Mutating a nanobody against a RelE/ParE family toxin

The nanobody covers a helical surface on its target, a type II toxin-antitoxin system RelE/ParE family toxin from Enterobacterales. Leucine and phenylalanine side chains lie there among acidic and basic ones, offering both nonpolar packing and charge pairing.

Target sequence: MASKVLWADKALSDRETIFESNDKVSGLSYAKSEDAKIKRAVSTIKRNNKVGRNDLDERGYVYVLPKRYKILYRLTEDHIFIERVFY

Starting nanobody: QVQLQESGGGLVQPGGSLRLSCAASGFDFSPRDMEWVRQAPEKGLEWVSTIIAITGLAYYKDSVKGRFTVSRDNAKNTLYLQMNSLKPEDAAQYYCAAEDEDNPDEPGYRGQGTQVTVSS

Folding the sequences together gives this model.
């Protein structure tokens, strides 16, 4: 089971954009709380690599937080690669 | 094992400056959001400053904004708090804090703290 999480540059940029948007709208507390949901989702993927839907290709997964975020990730032998985070 | 070690506290006159350091080990420091909190005698913990890893932005309690600057050096796994124009109300035990990355809803980690005393 893959145990190391790596973030694609686009996924980090996605998180940064989401954080800044939430901070602008509702301030630091809200932005942190929302980013925590993304981090918790990644923790869940780390504990259960195949928790997302495997609809894209053999190694591509989408983990959906209802009415919040979608996390595209890919599994390799040793890594969980977070490709994107969508609103 | 997460370890946080604060240093740099001391006695300073009103209007003086101190620079606090927090040496971190036992976790991946670079992607971790970090905070400074403080506690005066017989008071609860008070948030002072946060630095967000993903954006690099720093946030401050209103009463310290413009006087305190939080920064980090990821190569040295160290968090800093530059405190200028210190006032008696800033006297407290200062702690650095890191959130628990595996359990972000839980209280994070704090060091033992460093004492800042402001007196004439």
């Amino acid at each position: 089971m893959a145990s190391k999480v790596l973030w694609a540059d686009k996924a980090l940029s996605d998180r940064e954009t989401i954080f800044e948007s939430n901070d602008k709208v509702s301030g630091l507390s809200y932005a942190k709380s929302e980013d925590a949901k993304i981090k918790r989702a990644v923790s869940t993927i780390k504990r259960n690599n195949k928790v997302g839907r495997n609809d894209l290709d053999e190694r591509g997964y989408v983990y959906v937080l209802p009415k919040r975020y979608k996390i595209l990730y890919r599994l390799t032998e040793d890594h969980i690669f977070i490709e994107r985070v969508f609103y | 094992q997460v370890q946080l070690q604060e240093s740099g506290g001391g006695l300073v006159q009103p209007g003086g400056s101190l620079r606090l350091s927090c040496a971190a080990s036992g976790f991946d420091f670079s992607p971790r959001d970090m905070e400074w909190v403080r506690q005066a005698p017989e008071k609860g913990l008070e948030w002072v400053s946060t630095i967000i890893a993903i954006t690099g932005l720093a946030y401050y309690k209103d009463s310290v904004k413009g006087r305190f600057t939080v920064s980090r050096d990821n190569a040295k796994n160290t968090l800093y708090l530059q405190m200028n124009s210190l006032k008696p109300e800033d006297a407290a035990q200062y702690y650095c804090a890191a959130e628990d990355e595996d359990n972000p809803d839980e209280p994070g980690y704090r060091g033992q703290g460093t004492q800042v005393t402001v007196s004439s």

All structures and binding effects here are a model's predictions, untested at the bench.

In the starting complex, the binder's CDR2 loop covers target Leu12, Arg15, Glu16, Phe19, Asp23 and Leu28. Acidic residues of CDR1 and CDR3 pair with target Lys32, Lys39 and Arg40. Each step mutates the best binder so far, called the reference, and is judged against it.

1. Tyr59 to Trp, in CDR2, makes predicted binding much weaker. The tyrosine hydrogen-bonds to target Asp23 and rests against both it and Leu28, whereas the variant cannot be placed reliably. Tryptophan is larger and has no hydroxyl, so it probably cannot reproduce that fit.

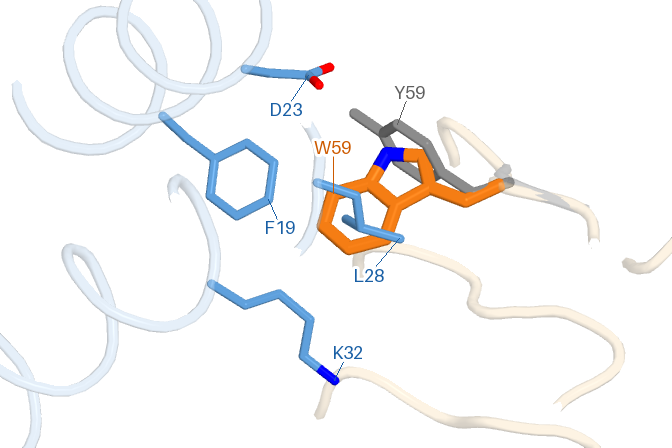
Tyr59 to Trp, overlaid on the reference pose near target Asp23 and Leu28, with the old side chain gray, the new one orange and target residues blue. In every panel, a dashed line is a polar contact in that particular model; a bond that most other predictions lack is treated as absent in the text.

2. With Ile52 to Tyr and Ile54 to Leu, both in CDR2, predicted affinity falls steeply. Binder Ile52 lies against target Phe19, Leu28 and Lys32, and Ile54 against target Leu12, Arg15 and Glu16. No dependable complex emerges. Disturbed packing is plausible, but either mutation could be responsible.

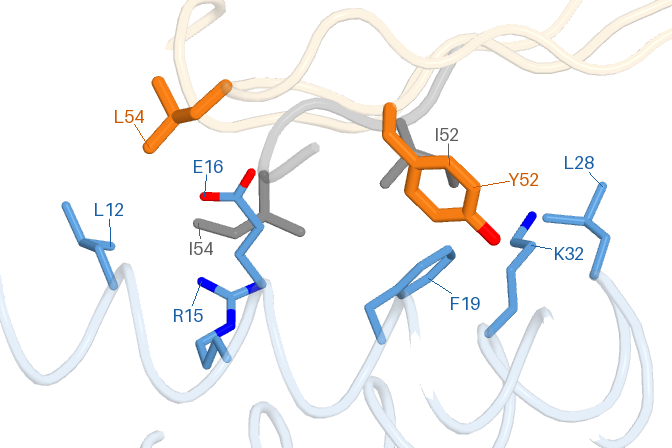
Ile52 to Tyr and Ile54 to Leu, overlaid on the reference pose near target Leu12, Phe19 and Leu28.

3. Asp105 to Trp, in CDR3, is expected to reduce affinity. The aspartate forms a salt bridge with target Arg40, which a neutral ring cannot do. Lost charge or added bulk may be the cause, though the variant's pose is uncertain.

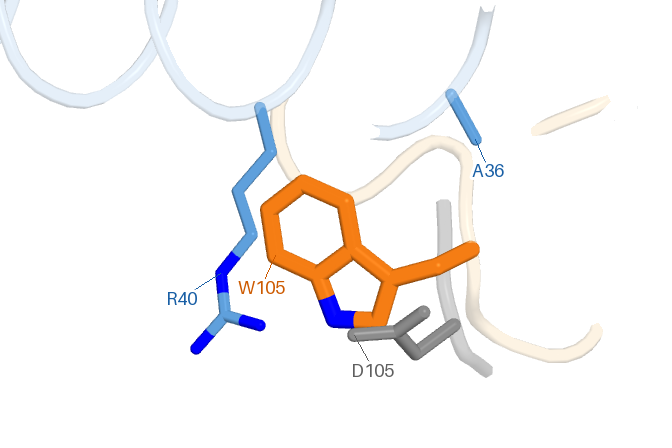
Asp105 to Trp, with target Ala36 and Arg40.

4. Thr50 to Trp in CDR2 comes with Asp105 to Ser, and the modelled interaction gets far weaker. Binder Thr50 only grazes target Leu28 and Lys32, but may lack room for a large ring, while serine gives up the charge that pairs with target Arg40. The resulting pose is unreliable, and the effects cannot be separated.

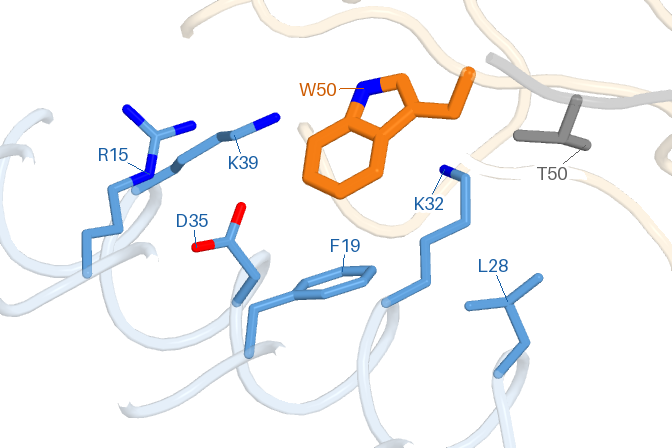
Thr50 to Trp, with target Phe19, Leu28 and Lys32.

5. Combining Ile52 to Met with Asp105 to Leu greatly decreases predicted affinity. A flexible chain replaces the branched one against target Phe19 and Leu28, and a hydrocarbon replaces the acid beside target Arg40. Either might explain why the model finds no convincing arrangement.

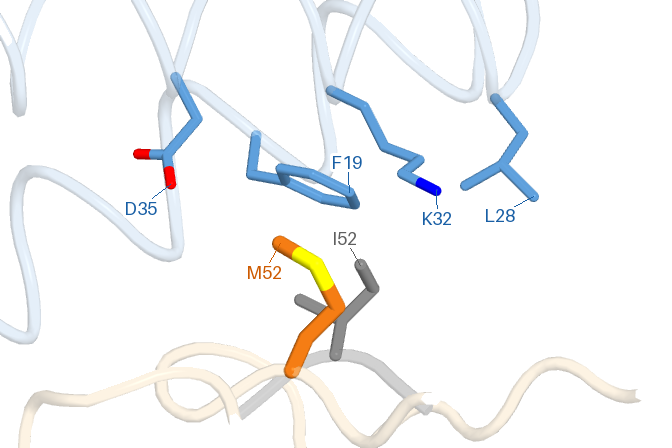
Ile52 to Met, with target Phe19, Leu28 and Lys32.

6. Ile52 to Tyr alone leaves predicted binding much weaker. The binder again has no reliable placement, so this mutation is damaging even without its partner from step 2. The space among target Phe19, Leu28 and Lys32 seems to suit a compact aliphatic side chain better than a long aromatic one.

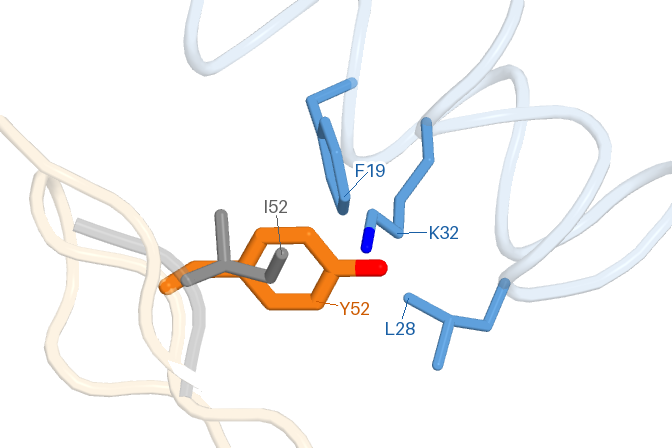
Ile52 to Tyr, overlaid on the reference pose near target Phe19, Leu28 and Lys32.

7. When Ile52 to Met is paired with Tyr59 to Ile, predicted affinity falls sharply. Both original residues touch target Leu28, and isoleucine cannot supply the tyrosine's hydrogen bond to target Asp23. CDR2 may lose its fit, but the new geometry is too uncertain to read.

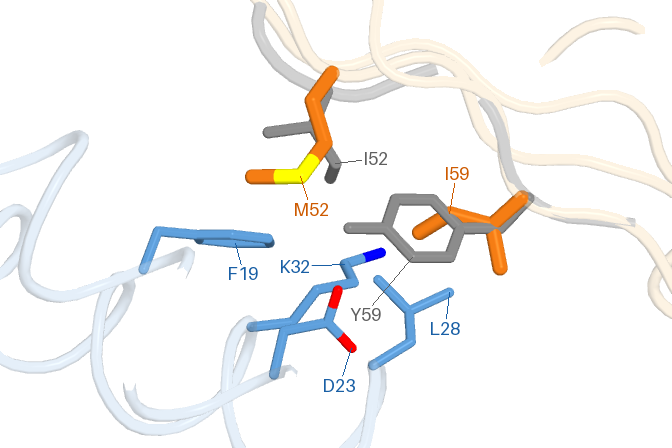
Ile52 to Met and Tyr59 to Ile, overlaid on the reference pose near target Phe19, Asp23 and Leu28.

8. With Glu35 to Tyr, in CDR1, predicted affinity rises. A salt bridge to target Lys32 becomes a hydrogen bond, and binder Asp33 now pairs with that lysine. Binder Pro104 gains packing against target Ala36 and Lys39, although binder Asp105 loses its hold on target Arg40. Tyrosine may relieve crowding among the binder's acids while still offering the lysine a polar partner. This variant becomes the reference.

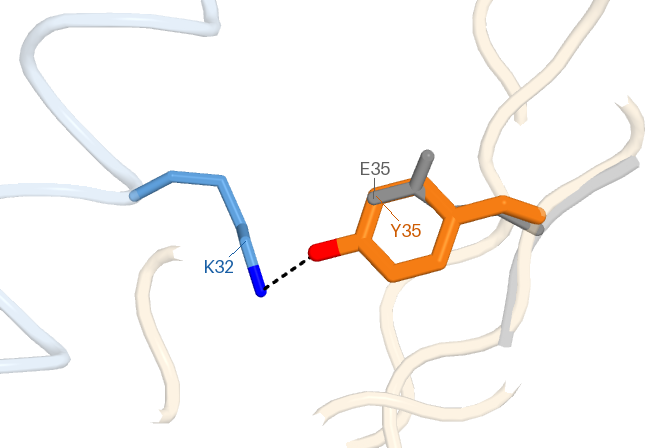
Glu35 to Tyr, with target Lys32.

9. Leu57 to Arg in CDR2 and Pro107 to Met in CDR3 together make the modelled interaction stronger. The leucine has no lasting target contact, whereas the arginine just reaches target Glu20 and Asp23, where its positive charge should be welcome. Binder position 107 makes no steady contact in either form, and the salt bridge from binder Asp105 to target Arg40 returns. Neither mutation can be credited alone, and both are carried forward.

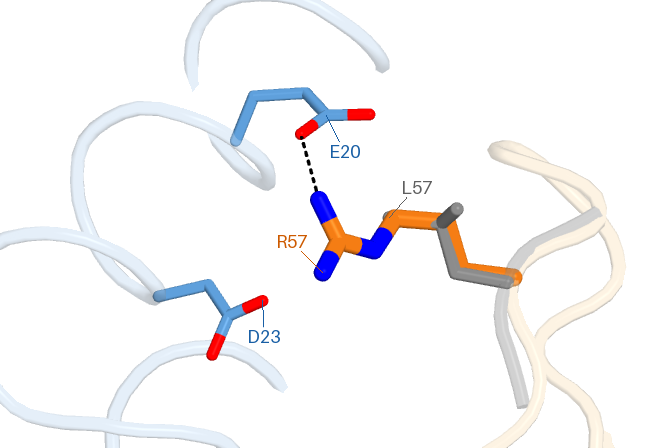
Leu57 to Arg, with target Glu20 and Asp23.

10. Asp33 to Glu, in CDR1, is expected to reduce affinity greatly. The aspartate bridges target Lys32 and Lys39. Glutamate keeps only Lys39 and still sits near the like charge of target Asp35. Hydrogen bonds from binder Tyr35 and Pro104 to target Lys32 also disappear. Since the charge is unchanged, the extra length is the likely problem.

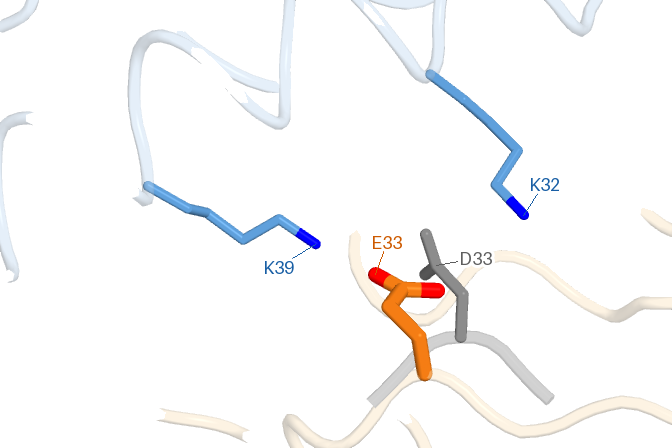
Asp33 to Glu, with target Lys32 and Lys39.

11. After Tyr59 to Val and Asp105 to Glu, predicted binding is far weaker. Valine still touches target Leu28 but loses Asp23, and glutamate still touches target Ala36 but loses the Arg40 salt bridge. A new pairing of binder Glu101 with target Lys46 apparently cannot compensate. Each mutation's share is unknown.

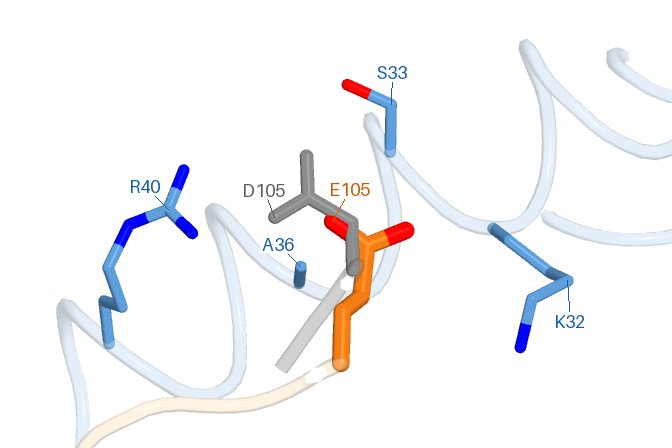
Asp105 to Glu, with target Lys32, Ala36 and Arg40.

12. Asp33 to Glu with Tyr59 to Phe brings a large decrease in predicted affinity. Phenylalanine lacks the hydroxyl that bonds to target Asp23, and the model cannot position the variant with confidence. Because Asp33 to Glu is already costly alone, this step does not establish the hydroxyl's value.

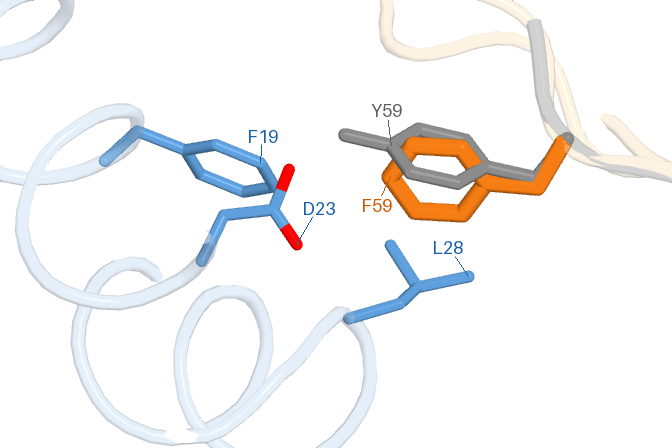
Tyr59 to Phe, overlaid on the reference pose near target Phe19, Asp23 and Leu28.

13. On changing Ile54 to Tyr, the modelled interaction gets much weaker. Isoleucine nestles among target Leu12, Arg15, Glu16 and Phe19, while tyrosine keeps only Arg15 and Glu16. Neighboring binder residues also lose packing against target Phe19 and Leu28, suggesting that the ring shifts CDR2 off the nonpolar surface.

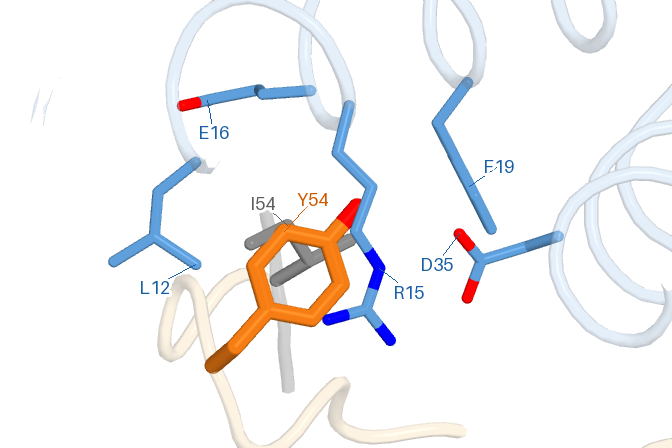
Ile54 to Tyr, with target Leu12, Arg15, Glu16 and Phe19.

14. Pro104 to Gly, in CDR3, causes a steep fall in predicted affinity. Proline lies against target Ala36, Lys39 and Arg40, and its backbone hydrogen-bonds to target Lys32. Glycine holds none of these contacts, and salt bridges from binder Asp33 to target Lys39 and binder Asp105 to target Arg40 break, though other CDR3 contacts form. Proline probably provides both packing surface and loop stiffness.

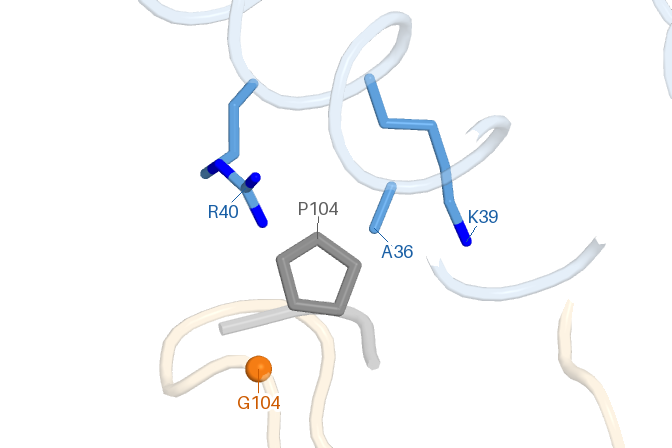
Pro104 to Gly, with target Ala36, Lys39 and Arg40.

15. Thr55 to Val in CDR2, together with Glu106 to Lys in CDR3, is expected to enhance affinity. With a methyl in place of the hydroxyl, packing extends from target Phe19 to Glu16 and Glu20 as well. Binder position 106 has no persistent contact before or after. Binder Tyr35 loses its hydrogen bond to target Lys32, and binder Thr50 eases off target Leu28. The broader packing may explain the gain, but the charge reversal could also contribute. Both mutations enter the reference.

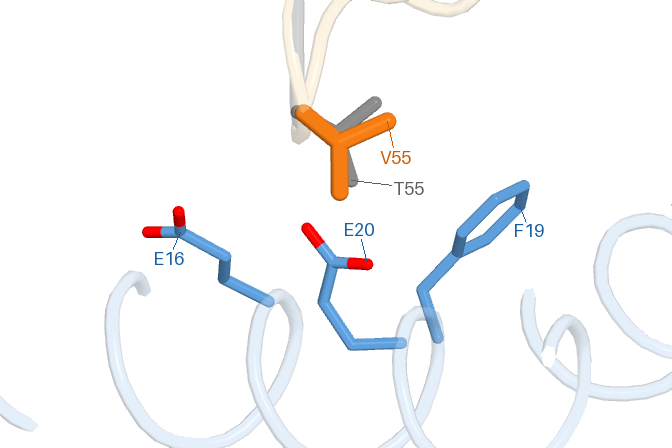
Thr55 to Val, with target Glu16, Phe19 and Glu20.

16. Asp102 to Leu, in CDR3, leaves predicted affinity about the same. Either side chain merely brushes target Arg40, which suggests that this acid contributes little. The reference keeps its aspartate.

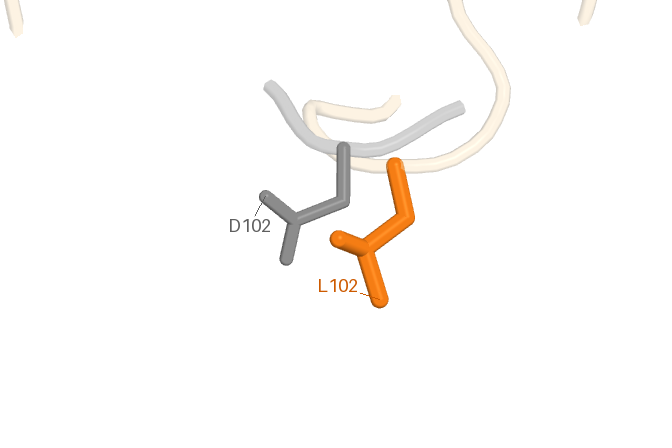
Asp102 to Leu, with no target residue near enough to draw.

17. With Glu99 to Trp, in CDR3, predicted binding is much weaker. The glutamate forms salt bridges with target Lys32 and Lys39, and the variant has no trustworthy pose. A bulky neutral ring presumably suits this basic site poorly.

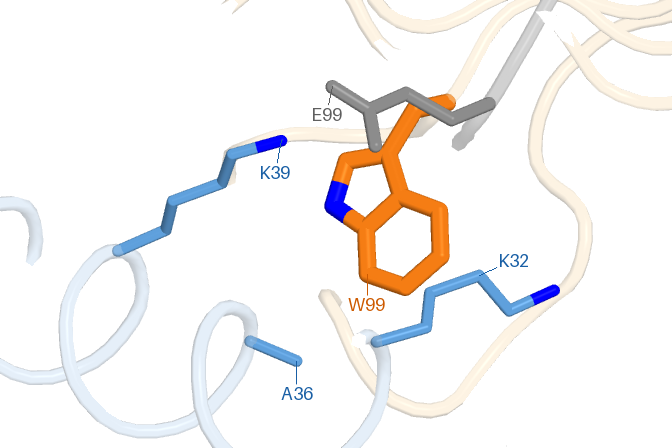
Glu99 to Trp, with target Lys32, Ala36 and Lys39.

18. Thr50 to Ser plus Asp102 to Ile decreases predicted affinity. These positions remain in marginal contact with target Leu28 and Arg40, respectively, and binder Tyr35 regains its hydrogen bond to target Lys32. The contacts do not explain the loss, and neither mutation is kept.

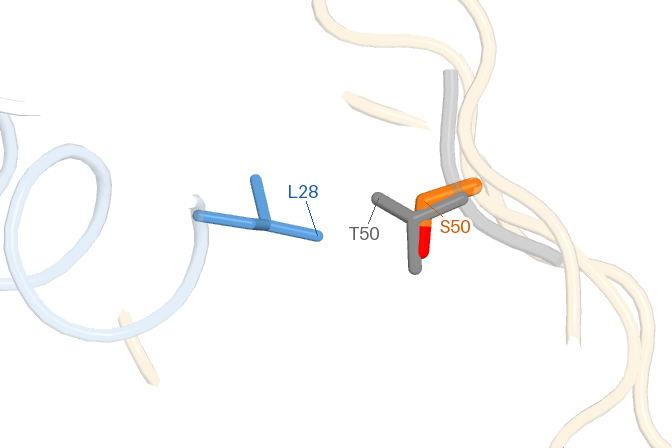
Thr50 to Ser, with target Leu28.

The best design is the reference from step 15, with far stronger predicted binding than the start. It carries Glu35 to Tyr, Thr55 to Val, Leu57 to Arg, Glu106 to Lys and Pro107 to Met.

Final nanobody: QVQLQESGGGLVQPGGSLRLSCAASGFDFSPRDMYWVRQAPEKGLEWVSTIIAIVGRAYYKDSVKGRFTVSRDNAKNTLYLQMNSLKPEDAAQYYCAAEDEDNPDKMGYRGQGTQVTVSS

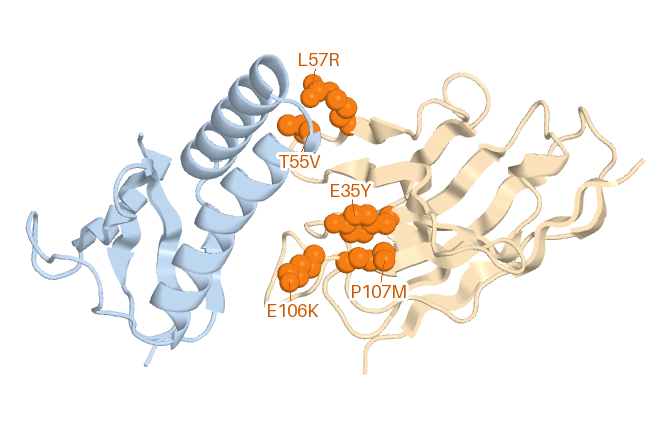
The final complex, with the target pale blue, the binder pale orange and side chains that differ from the start as orange spheres.

Over target Leu12, Phe19 and Leu28, the predictions favor compact, branched, nonpolar side chains: binder Ile52, Ile54 and probably Val55. Beside them, binder Tyr59 combines packing with a hydrogen bond to target Asp23, and binder Arg57 forms salt bridges with target Glu20 and Asp23 in the final model. Support for Val55 and Arg57 comes only from paired mutations.

Around target Lys32, Lys39 and Arg40, the predictions favor well-placed acids, namely binder Asp33, Glu99 and Asp105, along with the rigid Pro104. At binder position 35 they prefer tyrosine to another glutamate, although its hydrogen bond does not persist. They argue against large aromatic residues at binder positions 52, 54, 99 and 105, and against replacing Tyr59, lengthening Asp33 or exchanging Pro104 for glycine.